Changes to a minibinder against a Bacteroidales HTH cro/C1-type protein

The target is an HTH cro/C1-type domain-containing protein from Bacteroidales, possibly just one domain of it.

Target sequence: MGHIEEVAARLKGLREALGLSVADVCAACGIEENKYTAYEQGTTGIPVSTAKRIAEAYGVEIMALLFGEEPKMNSYYITRKGSGETVERRDWYKYQSLAAGFSNRKMEPFLVTVQPNPTAEVHLSSHDGQEFNYVEQGVMELHIDGKIMTLNAGDTIMFDARRPHGMRSVGDKELKFVAVII

Starting binder sequence: NKKEEKKRLRKIFDKLLQKLLKEFYGLEKDYKNNPDKISDPELFRRKKEIPEYFQRFLELHPDVFDQ

Here is the predicted structure of the unmutated complex.
């Protein structure tokens, strides 16, 4: 649950996926087995120099080792239907990154799925940049800077995301919309 | 001297790494425990920005960890 244990689990998972023994990694990296074992057991935080040596031995980027980012592509990246990184917030709310594997993104596209809940409290937030929404399905009640509007399937909106904004799903069917954040 | 400066920078970077790891992995815990604390776009944005911030620090000091 803590960050030391999260990195430890990643170390073990990558080593096992590569078919390497602890002895193999330690020999390749010049790390004592008792020290490596402590990192993989999640009993001590890994130093940067050690993480760098291990990443080289595993043939992965150090950021992928530490934070779990997949290798990124810089010319194109296909996200198949249903395969994007998903964060399920609650039973009725799902948020999926559509371009997580594309490097140097200048925009963040998401597919958002929200079950109908017309009595839900609308939570307002703000962030830097701009947001574009395209409603694929369902009905969105959108609140921006004290104004309330309804978007139906096929409708779009572009807005300054620094303004307080939030939404809820008010139709009979689940709301699906693409959100692009810049 | 350069050896003492490298040791000082390594300690700073080691502390920074642990702080950033704690923040990064804490985002998912906080989101699961209290999803109203952080919006979904903010969660994805911060999960992207924290590793990029650390990577930039490593790029600015390429010889600190080379030996």
């Amino acid at each position: 649950m803590g960050h030391i244990e999260e990195v430890a689990a990643r170390l073990k998972g990558l080593r096992e996926a590569l078919g390497l023994s602890v002895a193999d990694v330690c020999a390749a990296c010049g790390i004592e087995e008792n020290k490596y074992t402590a990192y993989e057991q999640g009993t001590t935080g890994i130093p940067v120099s050690t993480a760098k040596r291990i990443a080289e031995a595993y043939g992965v980027e150090i950021m992928a080792l530490l934070f779990g980012e997949e290798p990124k592509m810089n010319s194109y990246y296909i996200t198949r239907k249903g395969s994007g990184e998903t964060v399920e917030r609650r039973d009725w709310y799902k948020y999926q990154s559509l371009a997580a594997g594309f490097s140097n993104r200048k925009m963040e596209p998401f597919l958002v799925t929200v079950q109908p809940n017309p009595t839900a409290e609308v939570h307002l937030s703000s962030h830097d940049g701009q947001e574009f929404n395209y409603v694929e399905q369902g009905v969105m009640e959108l609140h921006i800077d004290g104004k309330i509007m309804t978007l139906n399937a096929g409708d779009t909106i572009m807005f300054d995301a620094r303004r307080p904004h939030g939404m809820r799903s008010v139709g009979d069917k689940e709301l699906k919309f693409v959100a692009v954040i810049i | 001297n350069k050896k003492e400066e490298k040791k000082r920078l390594r300690k700073i970077f080691d502390k920074l790494l642990q702080k950033l790891l704690k923040e990064f992995y804490g985002l998912e815990k906080d989101y699961k425990n209290n999803p109203d604390k952080i919006s979904d776009p903010e969660l994805f944005r911060r999960k992207k920005e924290i590793p990029e911030y650390f990577q930039r620090f490593l790029e600015l000091h390429p010889d600190v960890f080379d030996q």

All structures and binding effects here are computed predictions; none are measured.

Round 1. With P41I, predicted binding holds steady. Pro41, in the binder's second helix, rests against Tyr95 and Ile181 on the target's strands. Isoleucine keeps both and reaches target His127, while binder Arg45 gains a hydrogen bond to the backbone of target Asp128. The additions bring no clear benefit, suggesting that proline already supplies the useful nonpolar contact. The starting design remains the parent.

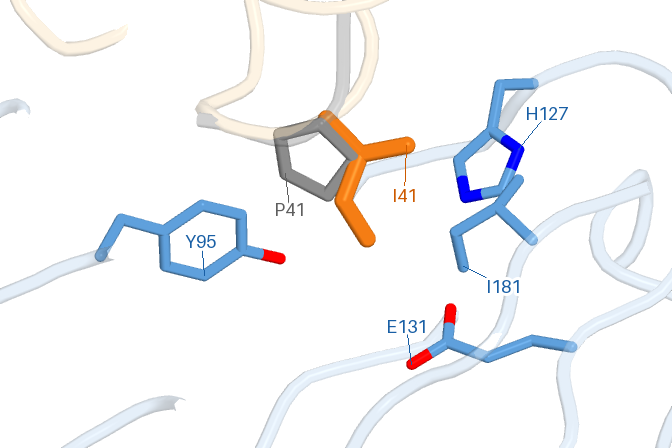
P41I beside target Tyr95, His127 and Ile181, with the old side chain in gray, the new one in orange and target residues in blue. In every panel, a dashed line is a polar contact in that particular model; the description keeps to bonds found in a majority of the models.

Round 2. The verdict on L43K is sharply reduced predicted binding. Leu43, in the binder's second helix, lies against target Val87. The lysine variant has no reliable modelled placement on the target, so its contacts cannot be read. A charged group is probably a poor substitute for leucine beside a nonpolar valine. The change is dropped.

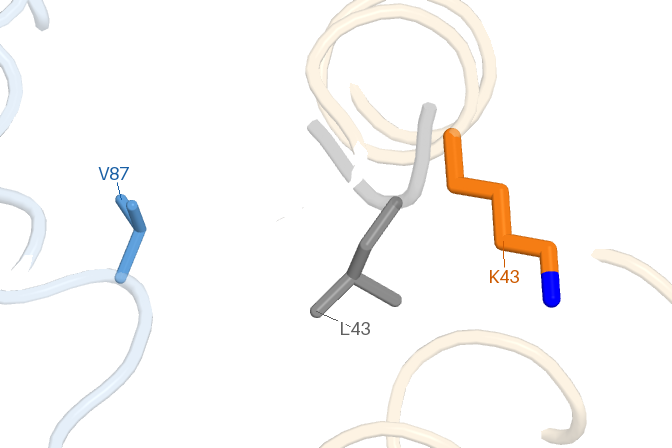
L43K and target Val87.

Round 3. D40P in the binder strengthens predicted binding to the target. Asp40, early in the second helix, lies against target Tyr93 and Tyr95. Proline keeps Tyr95 and trades Tyr93 for the target's Val87 and Arg89, and binder Tyr31 gains a hydrogen bond to the backbone of target Glu88. A compact nonpolar ring plausibly suits this strand surface better than a carboxylate, and proline is often comfortable near the start of a helix. This variant becomes the parent.

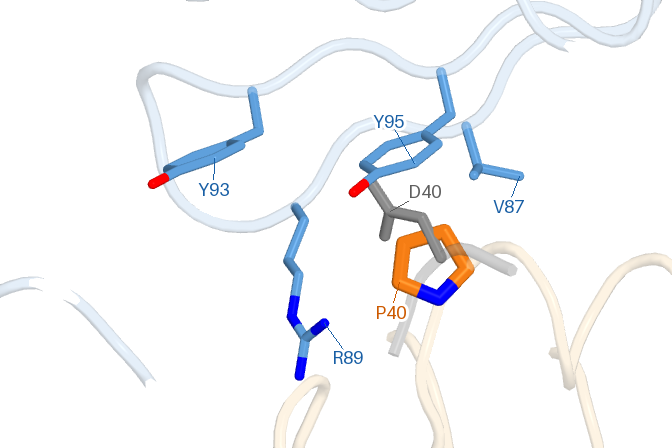
D40P among target Val87, Arg89, Tyr93 and Tyr95.

Round 4. With K29R, predicted binding stays about the same. In the parent, Lys29 of the binder's first helix has no lasting contact with the target, and arginine only grazes target Met1. Exchanging positive side chains at the rim seems to matter little, and the parent keeps lysine.

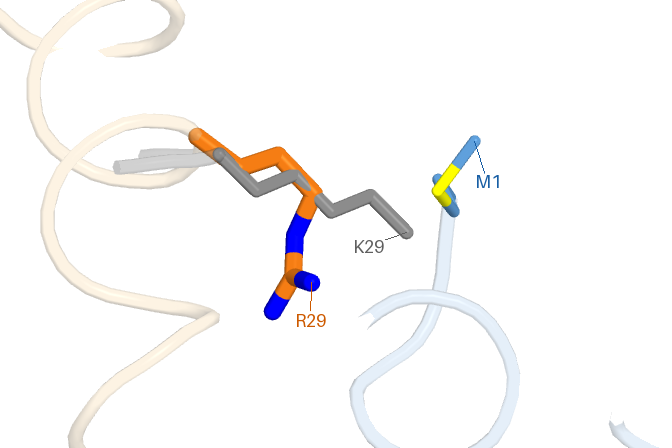
K29R near target Met1.

Round 5. The verdict on Q55R is essentially unchanged predicted binding. Gln55, in the binder's second helix, sits against target Met63. Arginine preserves that contact and adds a salt bridge to target Glu69, but binder Pro51 loses touch with the same glutamate. The gain and loss may cancel, or the bridge may be worth little in competition with water. The parent stands.

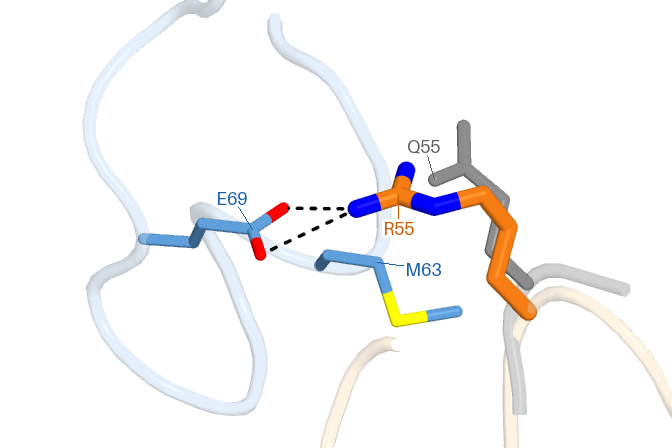
Q55R with target Met63 and Glu69.

Round 6. Together, F44H, P51I and Q55I in the binder's second helix greatly weaken predicted binding. Binder Phe44 spreads across the target's Glu85, Thr86, Val87, Ser97 and Phe110, whereas histidine only brushes Val87 and Phe110. Binder Ile51 retains proline's contacts with target Phe67 and Glu69, and Ile55 keeps target Met63 while adding Pro71. The binder also loses its Tyr31 hydrogen bond, the contact of Pro40 with target Arg89, and the salt bridge from Lys47 to target Glu85. The smaller, more polar ring at 44 is the likeliest cause, though it is not tested alone. None of the changes is kept.

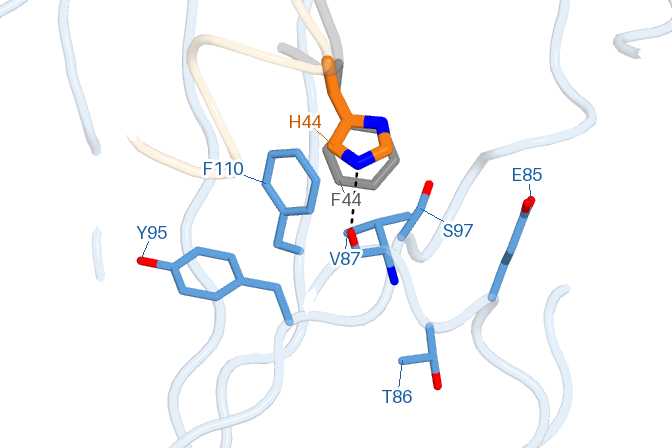
F44H facing target Glu85, Thr86, Val87, Ser97 and Phe110.

Round 7. With K48E, Q55R and F65Y, predicted binding improves. Lys48, in the binder's second helix, forms a salt bridge with target Glu108 but also lies against the positive target Arg105. Glutamate instead pairs with the target's Lys72 and Arg105, at the price of sitting near Glu108. Binder Arg55 again bridges to target Glu69 as Pro51 loses that contact. Tyr65, in the binder's closing loop, covers target Val48, Ser49 and Lys52 just as phenylalanine does. The backbone of binder Pro35 also gains a hydrogen bond to target Arg89. Since Q55R alone is neutral and position 65 keeps its partners, the charge reversal is a reasonable explanation, but its contribution is not isolated. All three changes pass into the new parent.

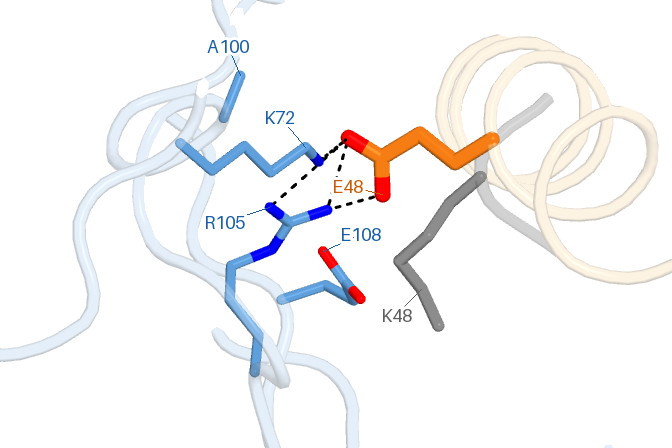
K48E among target Lys72, Arg105 and Glu108.

Round 8. The verdict on P35V, P40R and F44M is much lower predicted binding. In the binder's central loop, valine at 35 loses the backbone hydrogen bond to target Arg89. Binder Arg40 gives up proline's contacts with target Val87 and Arg89 and scarcely reaches Tyr95. Binder Met44 holds only target Val87 and Phe110, and Tyr31 loses its hold on target Val87 and Glu88. Flexible chains appear to cover these strands less well than the rings they replace, although the blame cannot be divided. The parent is retained.

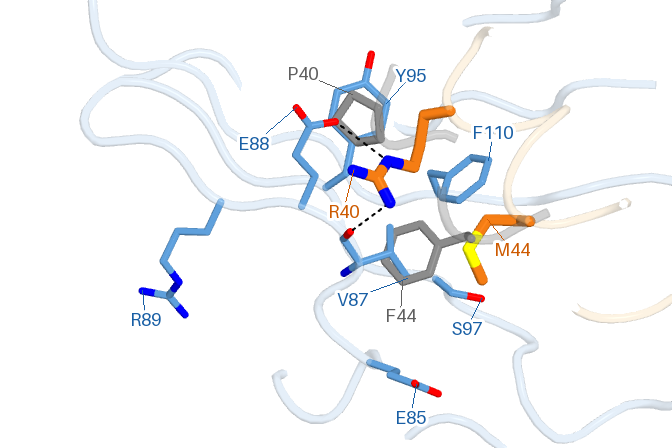
F44M and P40R against target Val87, Arg89, Tyr95, Ser97 and Phe110.

Round 9. In combination, L21I, D36N and K47M in the binder weaken predicted binding severely. In the parent, Leu21 of the first helix nestles among target His3, Val7, Leu66 and Phe67. Binder Asp36, in the central loop, forms a salt bridge with target Arg90, and binder Lys47 forms another with target Glu85. No dependable complex emerges for the variant. Neutral replacements cannot make those bridges, and isoleucine branches closer to the backbone than leucine, so any of the changes could contribute. All are discarded.

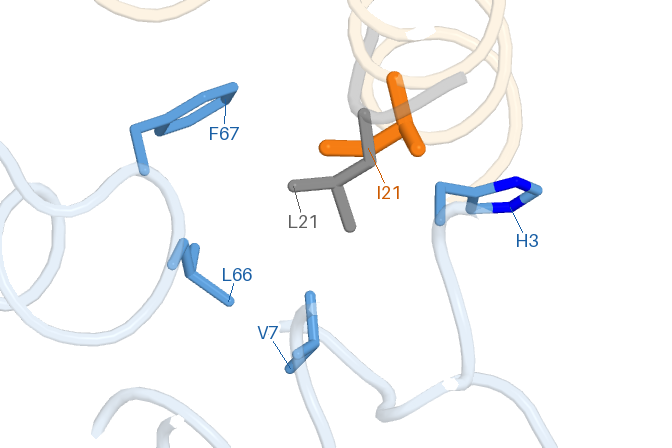
L21I, with the variant laid onto the parent's pose, beside target His3, Val7, Leu66 and Phe67.

Round 10. With L20F, F44Q and Y65H, predicted binding weakens considerably. Leu20, in the binder's first helix, only skims target Phe67, and phenylalanine finds no steady partner. Binder Gln44 retains just target Val87, while His65 keeps target Lys52 but leaves Val48 and Ser49. The binder shifts on the target, and its Tyr31 and Pro35 lose their strand contacts. Reduced nonpolar coverage at 44 and 65 is a plausible cause. Every replacement of Phe44 accompanies a large predicted loss, though always alongside other changes. The parent stays.

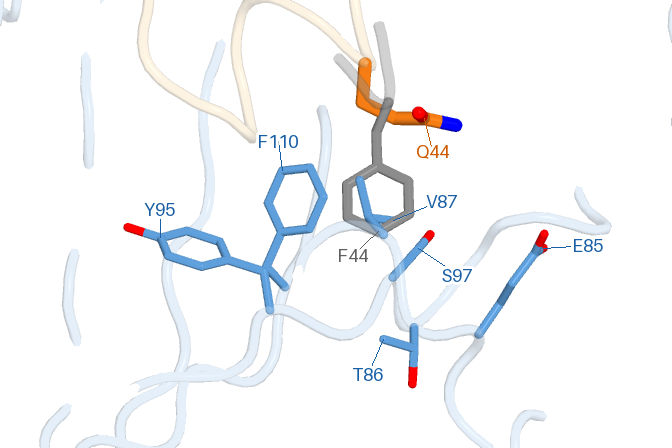
F44Q opposite target Val87, Tyr95, Ser97 and Phe110.

Round 11. The verdict on P40K is reduced predicted binding. Binder Lys40 lies against target Val87 and Glu88 and hydrogen-bonds to the Val87 backbone, but abandons proline's contacts with target Arg89 and Tyr95. Binder Tyr31 and Pro35 also lose their hydrogen bonds to the target. Given the results with aspartate and arginine here, proline likely helps both by fitting the surface and by positioning the preceding loop. Pro40 is kept.

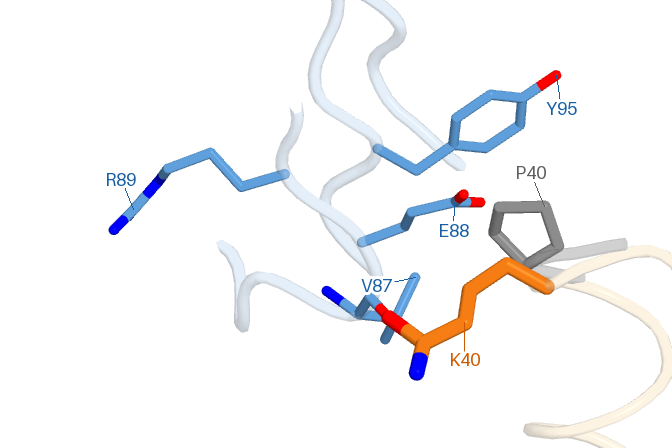
P40K with target Val87, Glu88, Arg89 and Tyr95.

Round 12. L21E in the binder markedly weakens predicted binding to the target. Glutamate hydrogen-bonds to target His3 and still touches Phe67, but loses leucine's contacts with target Val7 and Leu66. Binder Gln18 also loses its hydrogen bonds to target His3 and the Ile46 backbone, while binder Tyr25 gains one to target Arg10. The new polar contacts apparently cannot repay the cost of placing a charge in a largely hydrophobic site. The parent keeps Leu21.

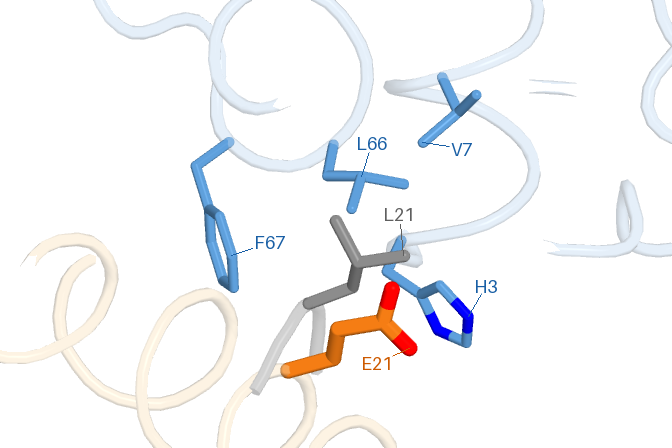
L21E among target His3, Val7, Leu66 and Phe67.

Round 13. With L20I, S39A and R55D, predicted binding falls steeply. In the parent, binder Leu20 and loop residue Ser39 make only glancing contact with target Phe67 and Arg89, respectively, while binder Arg55 touches target Met63 and pairs with Glu69. The variant's position on the target is too uncertain to interpret. Aspartate might repel Glu69, which would fit the tolerance of both glutamine and arginine at 55, but the other changes cannot be excluded. None is carried forward.

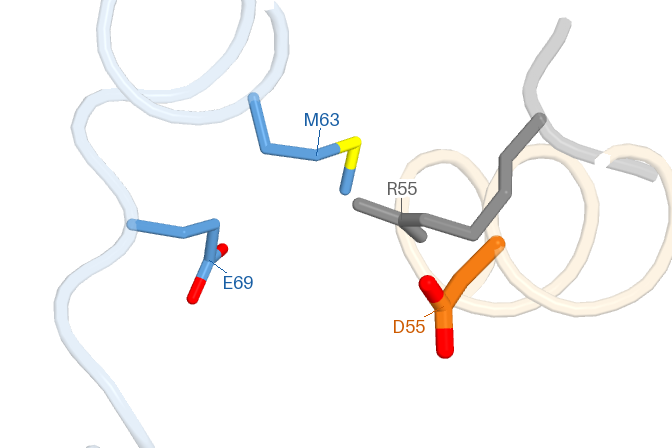
R55D near target Met63 and Glu69.

Round 14. The verdict on E48R is weaker predicted binding. Binder Arg48 forms a salt bridge with target Glu108, as the original lysine does, but forfeits glutamate's bridges to target Lys72 and Arg105 and brings positive charge close to Arg105. This single change supports the inference that the mixed-charge patch prefers an acidic partner. Glu48 remains.

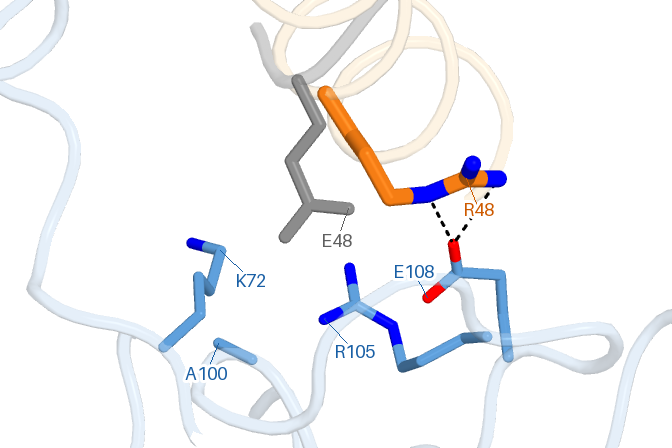
E48R among target Lys72, Arg105 and Glu108.

Round 15. I50N in the binder strongly weakens predicted binding to the target. Ile50, in the second helix, presses against target Phe67, as do binder Leu21, Phe24 and Pro51. With asparagine, no trustworthy binding arrangement is found. A polar amide probably disrupts this hydrophobic cluster and may also destabilize the binder's helix. The change is dropped.

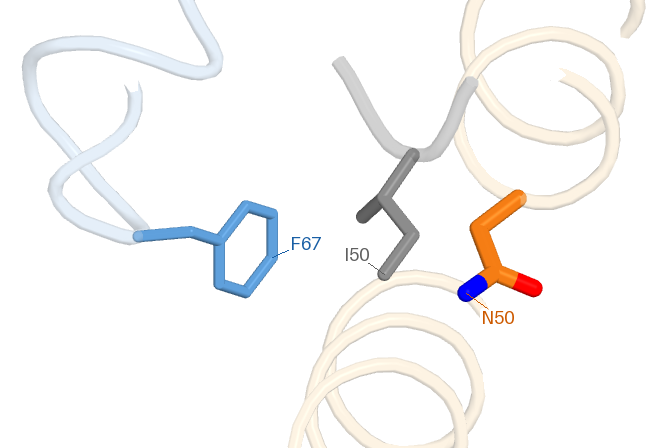
I50N and target Phe67.

The best design is the parent from round 7, carrying D40P, K48E, Q55R and F65Y. It is predicted to bind far better than the starting design, and its interface is modelled with confidence.

Final binder sequence: NKKEEKKRLRKIFDKLLQKLLKEFYGLEKDYKNNPDKISPPELFRRKEEIPEYFRRFLELHPDVYDQ

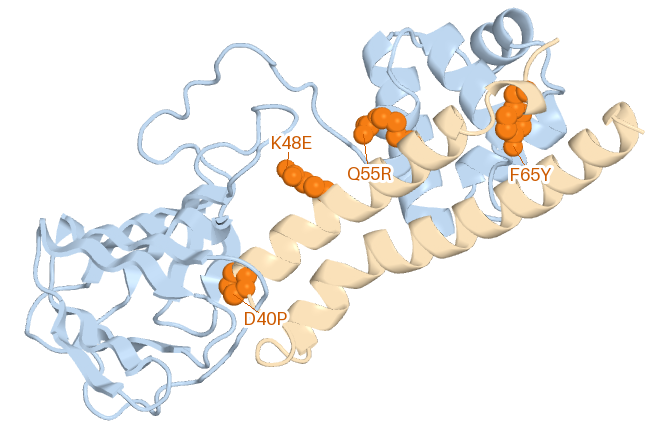
The whole final complex, with the target in pale blue, the binder in pale orange and side chains that differ from the start as orange spheres.

The predictions favor nonpolar coverage of two target surfaces. On the helical surface around target Val7, Val48, Leu66 and Phe67, binder Leu21 and Ile50 are best kept hydrophobic. Binder Leu17, Phe24 and Phe54 also cover this region, though they are never varied, and position 65 appears to suit phenylalanine or tyrosine. On the strands around target Val87, Tyr95 and Phe110, the favored binder residues are proline at 40, proline or isoleucine at 41, leucine at 43 and, on less direct evidence, phenylalanine at 44.

Around these surfaces, the predictions favor an acidic binder residue at 48, facing target Lys72 and Arg105. The salt bridges from binder Asp36 and Lys47 seem worth preserving, although neither is tested alone. Binder position 29 accepts lysine or arginine, and 55 accepts glutamine or arginine. The changes to avoid are charge at binder positions 21, 40 and 43, a polar side chain at 50, positive charge at 48, and probably a smaller side chain at 44 or an acid at 55. An added hydrogen bond does not make up for lost nonpolar packing in these predictions.